Target, trigger factor C-terminal domain-containing protein, from Bacteria: MISRLSEASKYLQEKINDLSKDKVMPEVIDTILEERFMEKIEPLLTQEDLKMIRDNEDDEKFAENYMIHKVRNYQTLLEETVKEIVTEYITEQE
Starting minibinder, 91 residues: VSALAAAVFGFLERRNGNESPEFRRWVRAIRRIVAGEEVEEAIEELARLVEESPDMGSSALYLLILVASHFKRRGEERYYRRAKELIKRVL

Here is the predicted structure of the unmutated complex.
């Protein structure tokens, strides 16, 4: 069960590196995960929500906790993001 | 601004300090793709990194694959086909 970005990151690092010849840098994996997920979640946030997140960017936990509160299907979208990345990694090599 | 563009700039801001020549090549390729400048040359550079780089090769492949998918989702057929050709070549 993946309910937070940290869990998604851990899963992706394990899965991609198991499928890869050599280790993929964790920072590359995390950055892509975070940006792909934000593509799905930003349209569900108001401009006020986005400003609140931006204004609290120094609090590491604020953004995720705020988005979990505001987006009912947060976990579903996160799991979809992870599945999409793994699927693309596999299928685009075919 | 695409998720790929935001990811690259965020990653660069977080990674401060000494950088290998291979990392600089990787960063430059992504910046070109993001800017829409010399995109095919940039995709080719990622493929060369896959083949040549002990430190960045697998990261370059991961990114090349996700860049291909990015082009596919955007309907950028020429760039998508080039990325696919290069993925097949380096595998």

Trigger factor is best known as a bacterial chaperone that meets new proteins as they leave the ribosome. The site on this target is mostly helical and has two characters. One is greasy, built from residues such as Ile16, Val24, Val28, Ile29, Ile32 and Ile85, with Tyr89 beside them. The other is acidic, with Glu34, Glu35, Glu39, Glu88 and Glu92 spread around it. A loop from Ser20 to Met25 lines one edge.

The starting binder meets this surface mainly with helix 4. Its Tyr62 and Leu66 reach the greasy residues, while Arg73, Lys72 and Lys84 pair with target acids. Helix 1 adds smaller contacts. All structures and binding effects described here are computed from structural models; none has been measured.

The first mutant carries p.Ser58Asn, at the start of the binder's helix 4. Predicted affinity decreases. In the parent sequence, Ser58 hydrogen-bonds to the backbone of target Asp22 and sits against that residue. Asn58 keeps both contacts and adds a hydrogen bond to target Ser20, yet a salt bridge between binder Arg14 and target Glu34 disappears. The bulkier side chain may suit this tight spot less well, but the contacts do not settle the matter. The parent sequence stays.

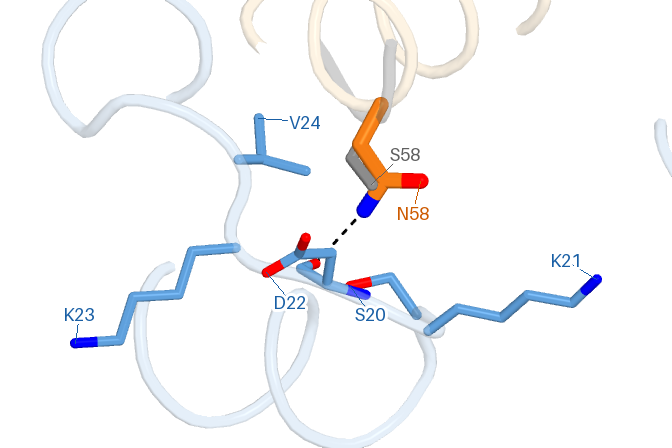
Close-up of p.Ser58Asn, with the old side chain in gray, the new one in orange and target residues Ser20, Lys21, Asp22, Lys23 and Val24 in blue. Dashes in these pictures mark polar contacts in a single prediction; some don't hold up in repeat predictions, and the text doesn't count them.

Next comes p.Tyr62Asn, in the middle of helix 4. This mutant underperforms in silico by a wide margin. Tyr62 is the parent's broadest contact, touching target Ile16, Val24, Val28, Ile29, Ile32, Ile85 and Tyr89. With Asn62, the model no longer places the binder reliably on the site. A likely reason is that a small polar side chain cannot replace an aromatic ring among so many greasy neighbors. The edit is dropped.

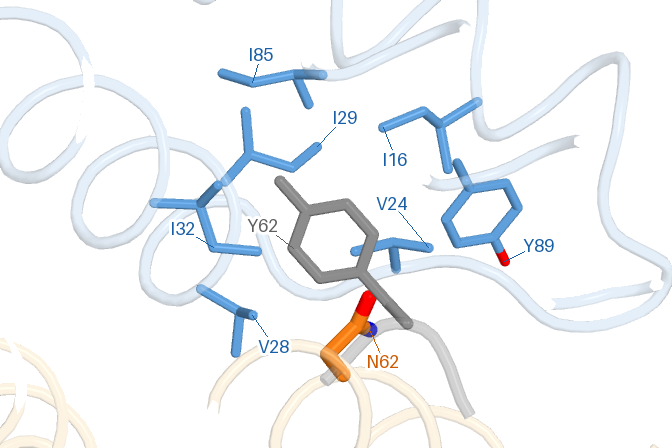
Close-up of p.Tyr62Asn near target residues Ile16, Val24, Val28, Ile29, Ile32, Ile85 and Tyr89.

The mutant p.Arg14Leu + p.Ser59Leu changes helix 1 and helix 4 together. Predicted affinity falls steeply, and the binding pose becomes unreliable. In the parent, Arg14 forms a salt bridge with target Glu34, while Ser59 hydrogen-bonds to the backbone of target Met25 and rests on Val28. Leucine can offer neither the charge nor the hydrogen bond, which probably hurts, though the pair cannot show which edit matters more. Neither is kept.

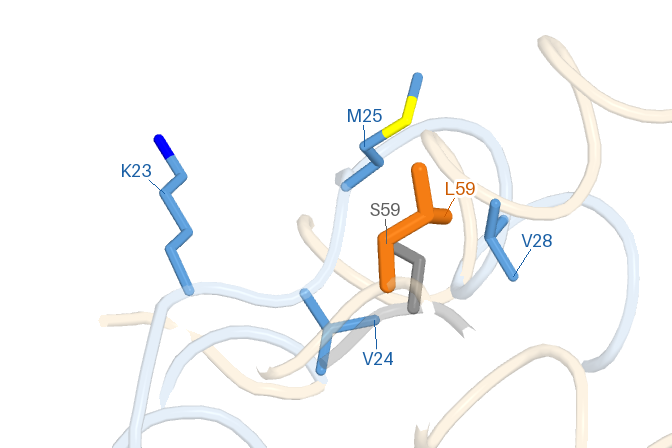
Close-up of p.Ser59Leu, laid onto the parent's pose, near target residues Lys23, Val24, Met25 and Val28.

In p.Trp26Lys, a large aromatic residue on helix 2 becomes a charged one. The mutant does far worse than the parent sequence in predicted affinity. Trp26 has no steady contact with the target, so lost contacts at this position cannot explain the result; with Lys26, the whole pose is uncertain. Perhaps the tryptophan matters to the binder's own packing, but the interface alone does not show it. Trp26 remains.

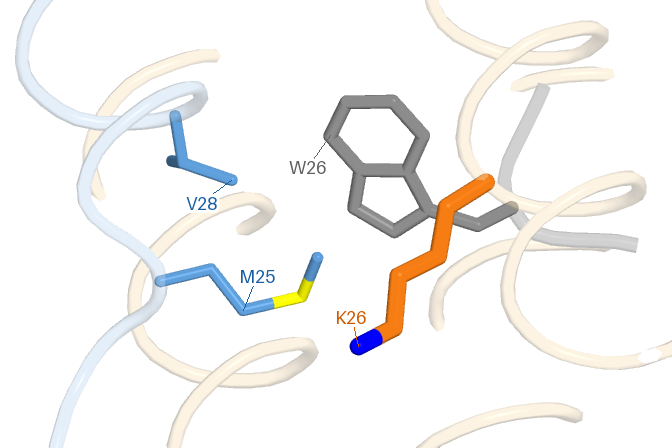
Close-up of p.Trp26Lys, with target residues Met25 and Val28.

The mutant p.Met56Val + p.Ser69Glu pairs a loop edit with one on helix 4. Its predicted affinity drops heavily. Met56 touches target Met25 in the parent, and Ser69 hydrogen-bonds to target Glu88. Placing Glu69 beside Glu88 would bring two negative charges together, a plausible source of trouble, but the valine was changed at the same time and its share is unknown. No dependable binding pose emerges, and the parent sequence is unchanged.

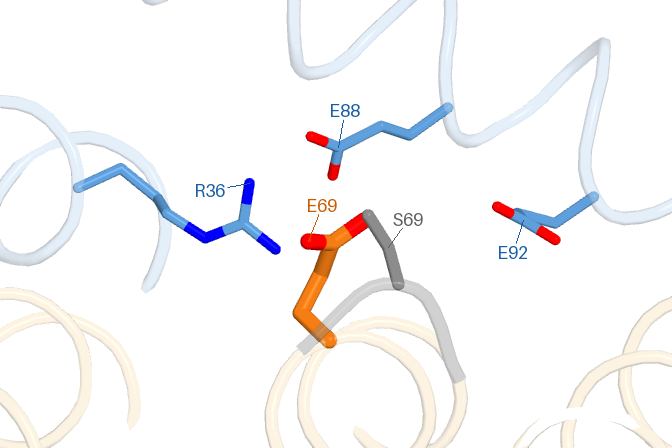
Close-up of p.Ser69Glu, laid onto the parent's pose, near target residues Arg36, Glu88 and Glu92.

Two helix 4 residues change in p.Tyr62Arg + p.Arg73Met. In silico, this mutant underperforms badly. Tyr62 fills the greasy part of the site, and Arg73 makes salt bridges with target Glu39 and Glu88 while lying near the like-charged Arg36. The double edit puts a charge where the surroundings are largely nonpolar and removes one where acids are waiting. That mismatch may explain the lost confidence in the pose, although the two effects cannot be separated. Both edits are set aside.

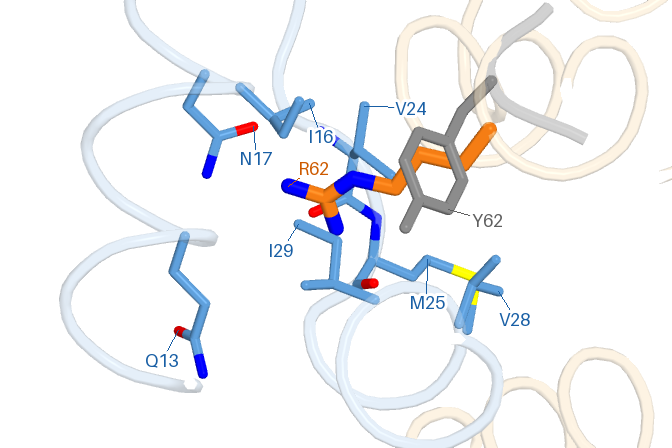
Close-up of p.Tyr62Arg, laid onto the parent's pose, near target residues Gln13, Ile16, Asn17, Val24, Met25, Val28 and Ile29.

With p.Ala7Glu + p.Arg73Gln, helix 1 gains a negative charge and helix 4 loses a positive one. Predicted affinity decreases greatly. Ala7 lies against target Glu35 in the parent, and Arg73 pairs with Glu39 and Glu88. Both edits make the binder less positive on an acidic surface, a likely handicap, and the model finds no trustworthy arrangement. Which edit weighs more remains open. The parent keeps Ala7 and Arg73.

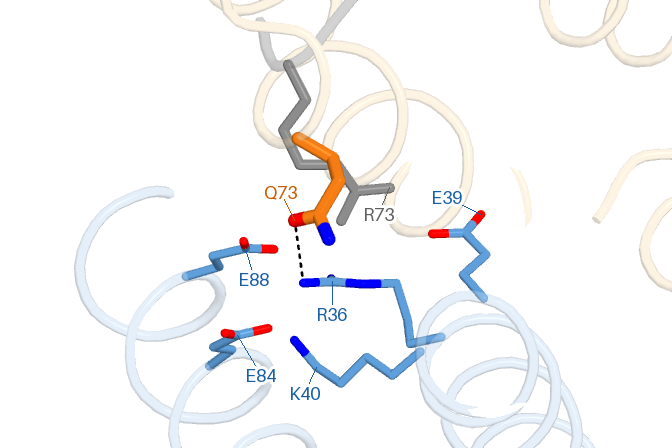
Close-up of p.Arg73Gln, with target residues Arg36, Glu39, Lys40, Glu84 and Glu88.

The mutant p.Leu66Glu alters a single helix 4 residue, and its predicted affinity collapses relative to the parent sequence. Leu66 sits against target Ile32, Ile85 and Glu88, and its backbone hydrogen-bonds to Arg36. A glutamate here would put a negative charge near greasy isoleucines and close to another acid, which plausibly accounts for the loss of a reliable pose. Leu66 is retained.

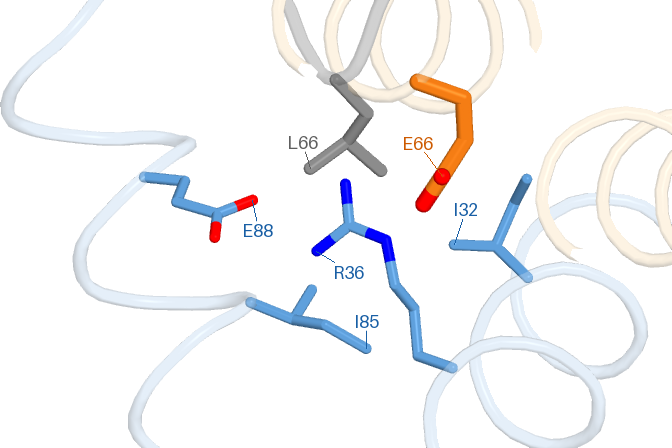
Close-up of p.Leu66Glu, laid onto the parent's pose, near target residues Ile32, Arg36, Ile85 and Glu88.

Arginine returns to position 62 in p.Tyr62Arg + p.Ser69Arg. Predicted affinity again falls by a large amount. The parent loses its aromatic contact with the greasy patch and its small hydrogen-bonding residue beside target Glu88. Arg69 might have been expected to welcome that acid, yet no secure pose appears. The charge at position 62 may be the greater burden, since Tyr62Asn alone already fares very poorly, but this mutant does not isolate it. Nothing is carried forward.

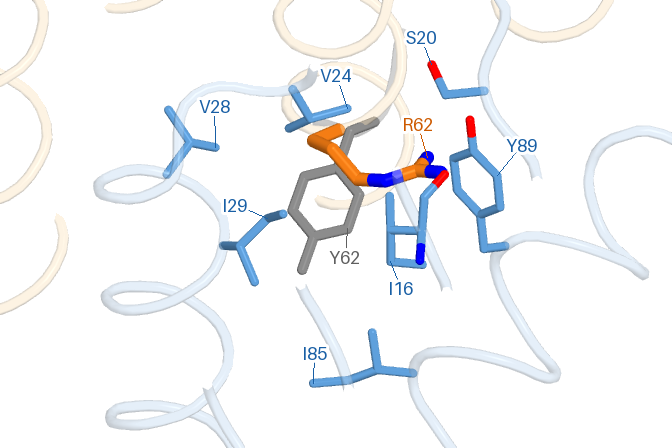
Close-up of p.Tyr62Arg, laid onto the parent's pose, near target residues Ile16, Ser20, Val24, Val28, Ile29, Ile85 and Tyr89.

In p.Ser58Tyr + p.Ser69Lys, two small serines on helix 4 give way to much larger side chains. The mutant underperforms the parent in silico, and by a lot. Ser58 bonds to the backbone of target Asp22, and Ser69 to Glu88. Lysine could in principle pair with that glutamate, so charge alone does not predict this outcome; crowding is a reasonable suspicion. The model is unsure of the pose, and both serines stay.

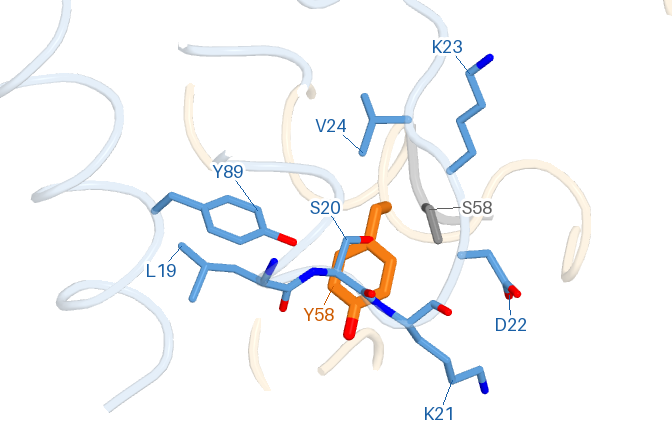
Close-up of p.Ser58Tyr, laid onto the parent's pose, near target residues Leu19, Ser20, Lys21, Asp22, Lys23, Val24 and Tyr89.

A single edit, p.Ser69Tyr, tests the same helix 4 position without a partner. Predicted affinity falls far below the parent's. Ser69 fits closely against target Glu88 and hydrogen-bonds to it. Tyrosine also carries a hydroxyl, so the difference probably lies in its size, and the model cannot settle on a pose with it in place. The parent sequence still has Ser69.

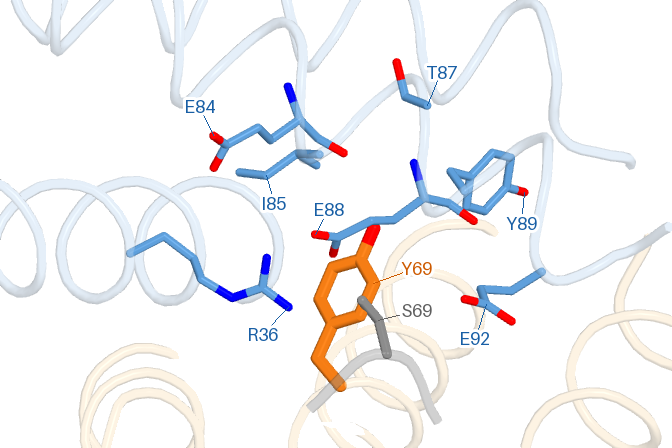
Close-up of p.Ser69Tyr, laid onto the parent's pose, near target residues Arg36, Glu84, Ile85, Thr87, Glu88, Tyr89 and Glu92.

On helix 2, p.Phe23Leu swaps one greasy side chain for a smaller one. Predicted affinity rises. Phe23 has no steady contact with the target, whereas Leu23 rests against target Glu27 and Val28. Elsewhere, binder Leu4 now meets Glu42 and Leu50, and Tyr80 lies against Glu92. The Arg14 salt bridge with Glu34 is lost, evidently without spoiling the result. The smaller leucine may simply let the helices sit closer. This mutant becomes the new parent sequence.

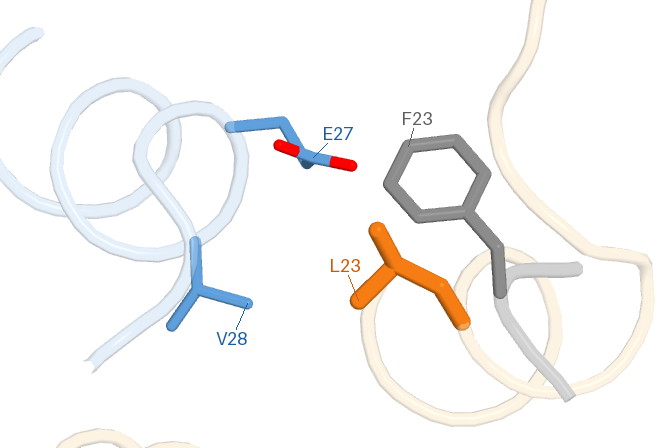
Close-up of p.Phe23Leu, with the old binder laid onto the new pose, near target residues Glu27 and Val28.

The mutant p.His70Phe, on helix 4, leaves predicted affinity essentially unchanged. His70 only grazes target Arg36, and Phe70 only grazes Glu39. With so little contact either way, this position probably has little say in binding. The edit is not adopted.

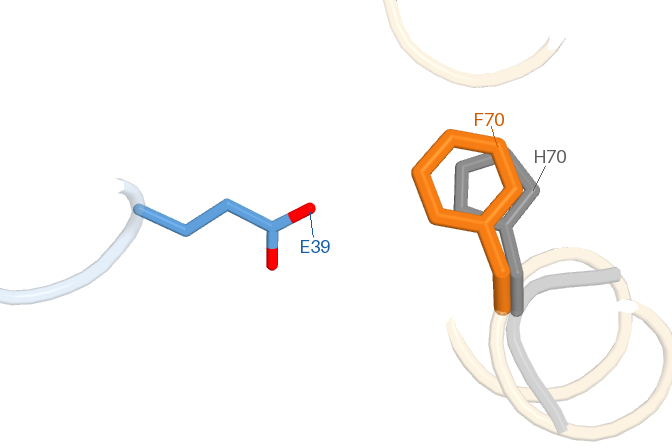
Close-up of p.His70Phe, with target residue Glu39.

On helix 5, p.Tyr80Met removes an aromatic ring and its hydroxyl. Predicted affinity decreases. Tyr80 both hydrogen-bonds to target Glu92 and lies against it; Met80 makes no steady contact. Binder Lys84 also loses its hydrogen bond to the backbone of Glu92, and Leu23 lets go of Val28. Methionine cannot form the tyrosine's side-chain hydrogen bond, which fits the decline. Tyr80 is kept.

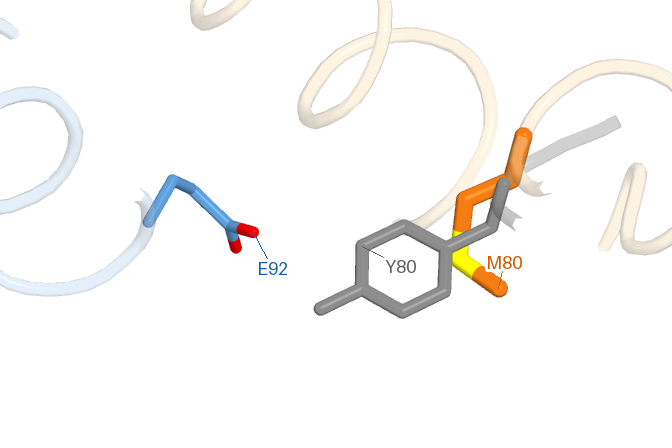
Close-up of p.Tyr80Met, with target residue Glu92.

The mutant p.Ser58Leu + p.Leu63Ala works on two helix 4 positions. Its predicted affinity is very much lower than the parent's. Ser58 now hydrogen-bonds to target Asp22 through both its side chain and its backbone, and Leu63 covers Val28 and Ile32. The edits put grease beside an aspartate and shrink a greasy contact, a poor exchange on both counts, though their shares cannot be told apart. The pose is no longer dependable, so the parent stands.

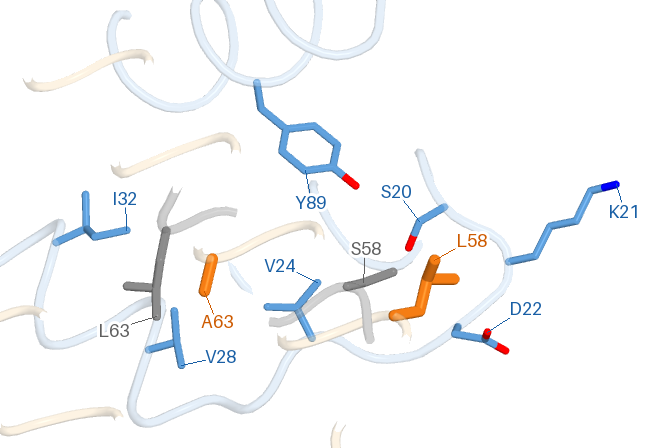
Close-up of p.Ser58Leu + p.Leu63Ala, with target residues Ser20, Lys21, Asp22, Val24, Val28, Ile32 and Tyr89.

With p.Val34Phe, a helix 2 residue grows into an aromatic one. The mutant outperforms the parent sequence in silico. Val34 merely brushes target Glu35 and Glu39, while Phe34 settles against Ile32, Glu35 and Arg36. Binder Ile30 gains a contact with Thr31 and Leu66 one with Tyr89, while Leu23 loses Val28 and Val27 loses Thr31. The larger side chain's added reach is a likely benefit. Phe34 joins Leu23 in the parent.

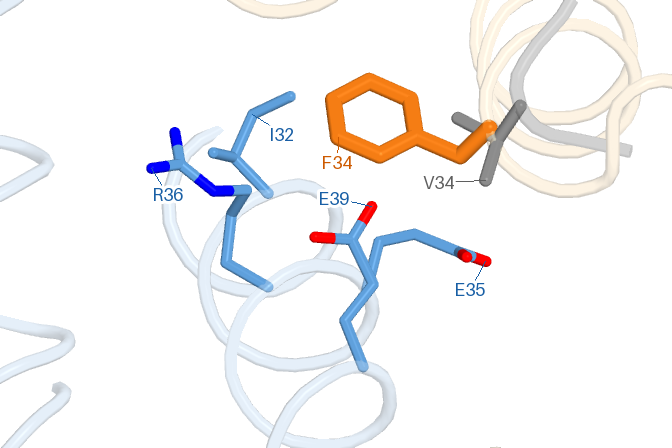
Close-up of p.Val34Phe, with target residues Ile32, Glu35, Arg36 and Glu39.

The mutant p.Met56Gln + p.Leu91Gln places a polar residue in a loop and another at the binder's last position. Predicted affinity increases. The contacts do not explain why: Gln56 gives up Met56's touch on target Met25, Gln91 makes only a faint contact with Gln93, Tyr62 loses a hydrogen bond to the backbone of Ile29, and Leu66 loses Ile85. The gain belongs to the pair, and neither edit can claim it alone. Both are carried forward.

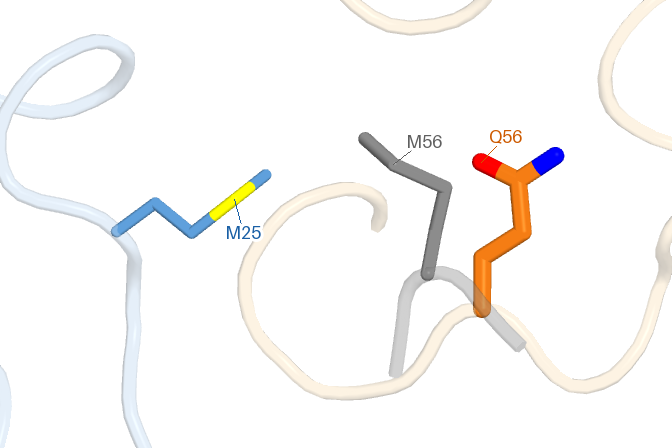
Close-up of p.Met56Gln, with target residue Met25.

This last mutant is the best design overall, with a predicted affinity far above the starting binder's. It combines p.Phe23Leu, p.Val34Phe, p.Met56Gln and p.Leu91Gln.

Best design: VSALAAAVFGFLERRNGNESPELRRWVRAIRRIFAGEEVEEAIEELARLVEESPDQGSSALYLLILVASHFKRRGEERYYRRAKELIKRVQ

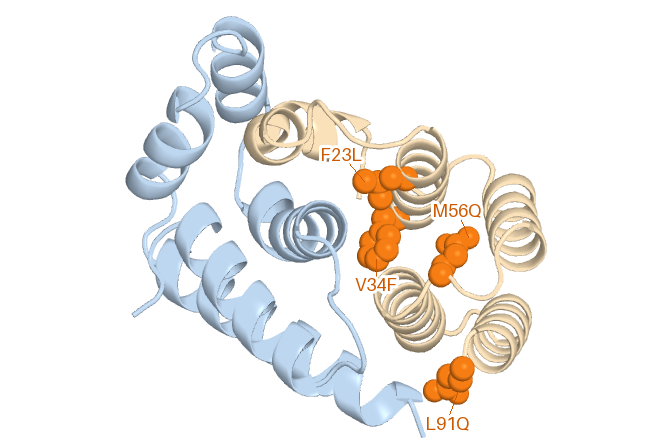
The whole complex, with the target in pale blue, the binder in pale orange and the side chains that differ from the start shown as orange spheres.

What does this target want from a binder? The predictions favor a greasy core on helix 4. Tyr62 anchors it: asparagine alone is very damaging there, and arginine fails in both pairs that include it. Leu66 should stay greasy, as glutamate is strongly disfavored. Leu63 covers Val28 and Ile32, though its only trial came with another edit.

Around that core, small and polar residues have their place. At position 58, serine beats asparagine, and the pairs carrying tyrosine or leucine there do much worse. At position 69, serine beside Glu88 is favored over tyrosine; glutamate, arginine and lysine also fail, but only alongside other edits. Ser59 looks similar, with less certain evidence.

The acidic rim calls for positive charge and hydrogen bonds. Arg73 meets Glu39, and both pairs that remove it fare badly. Lys72 and Lys84 pair with Glu92 but were never varied. Tyr80 supports the same glutamate, and methionine is a weaker substitute. Adding acids to the binder near this rim looks unwise.

Helix 2 offers room for improvement: leucine at 23 and phenylalanine at 34 are both favored. Trp26 is best left alone, even though it makes no steady contact with the target. Position 70 seems indifferent to the one swap tried, and glutamines at 56 and 91 are favored as a pair, for reasons the contacts leave open.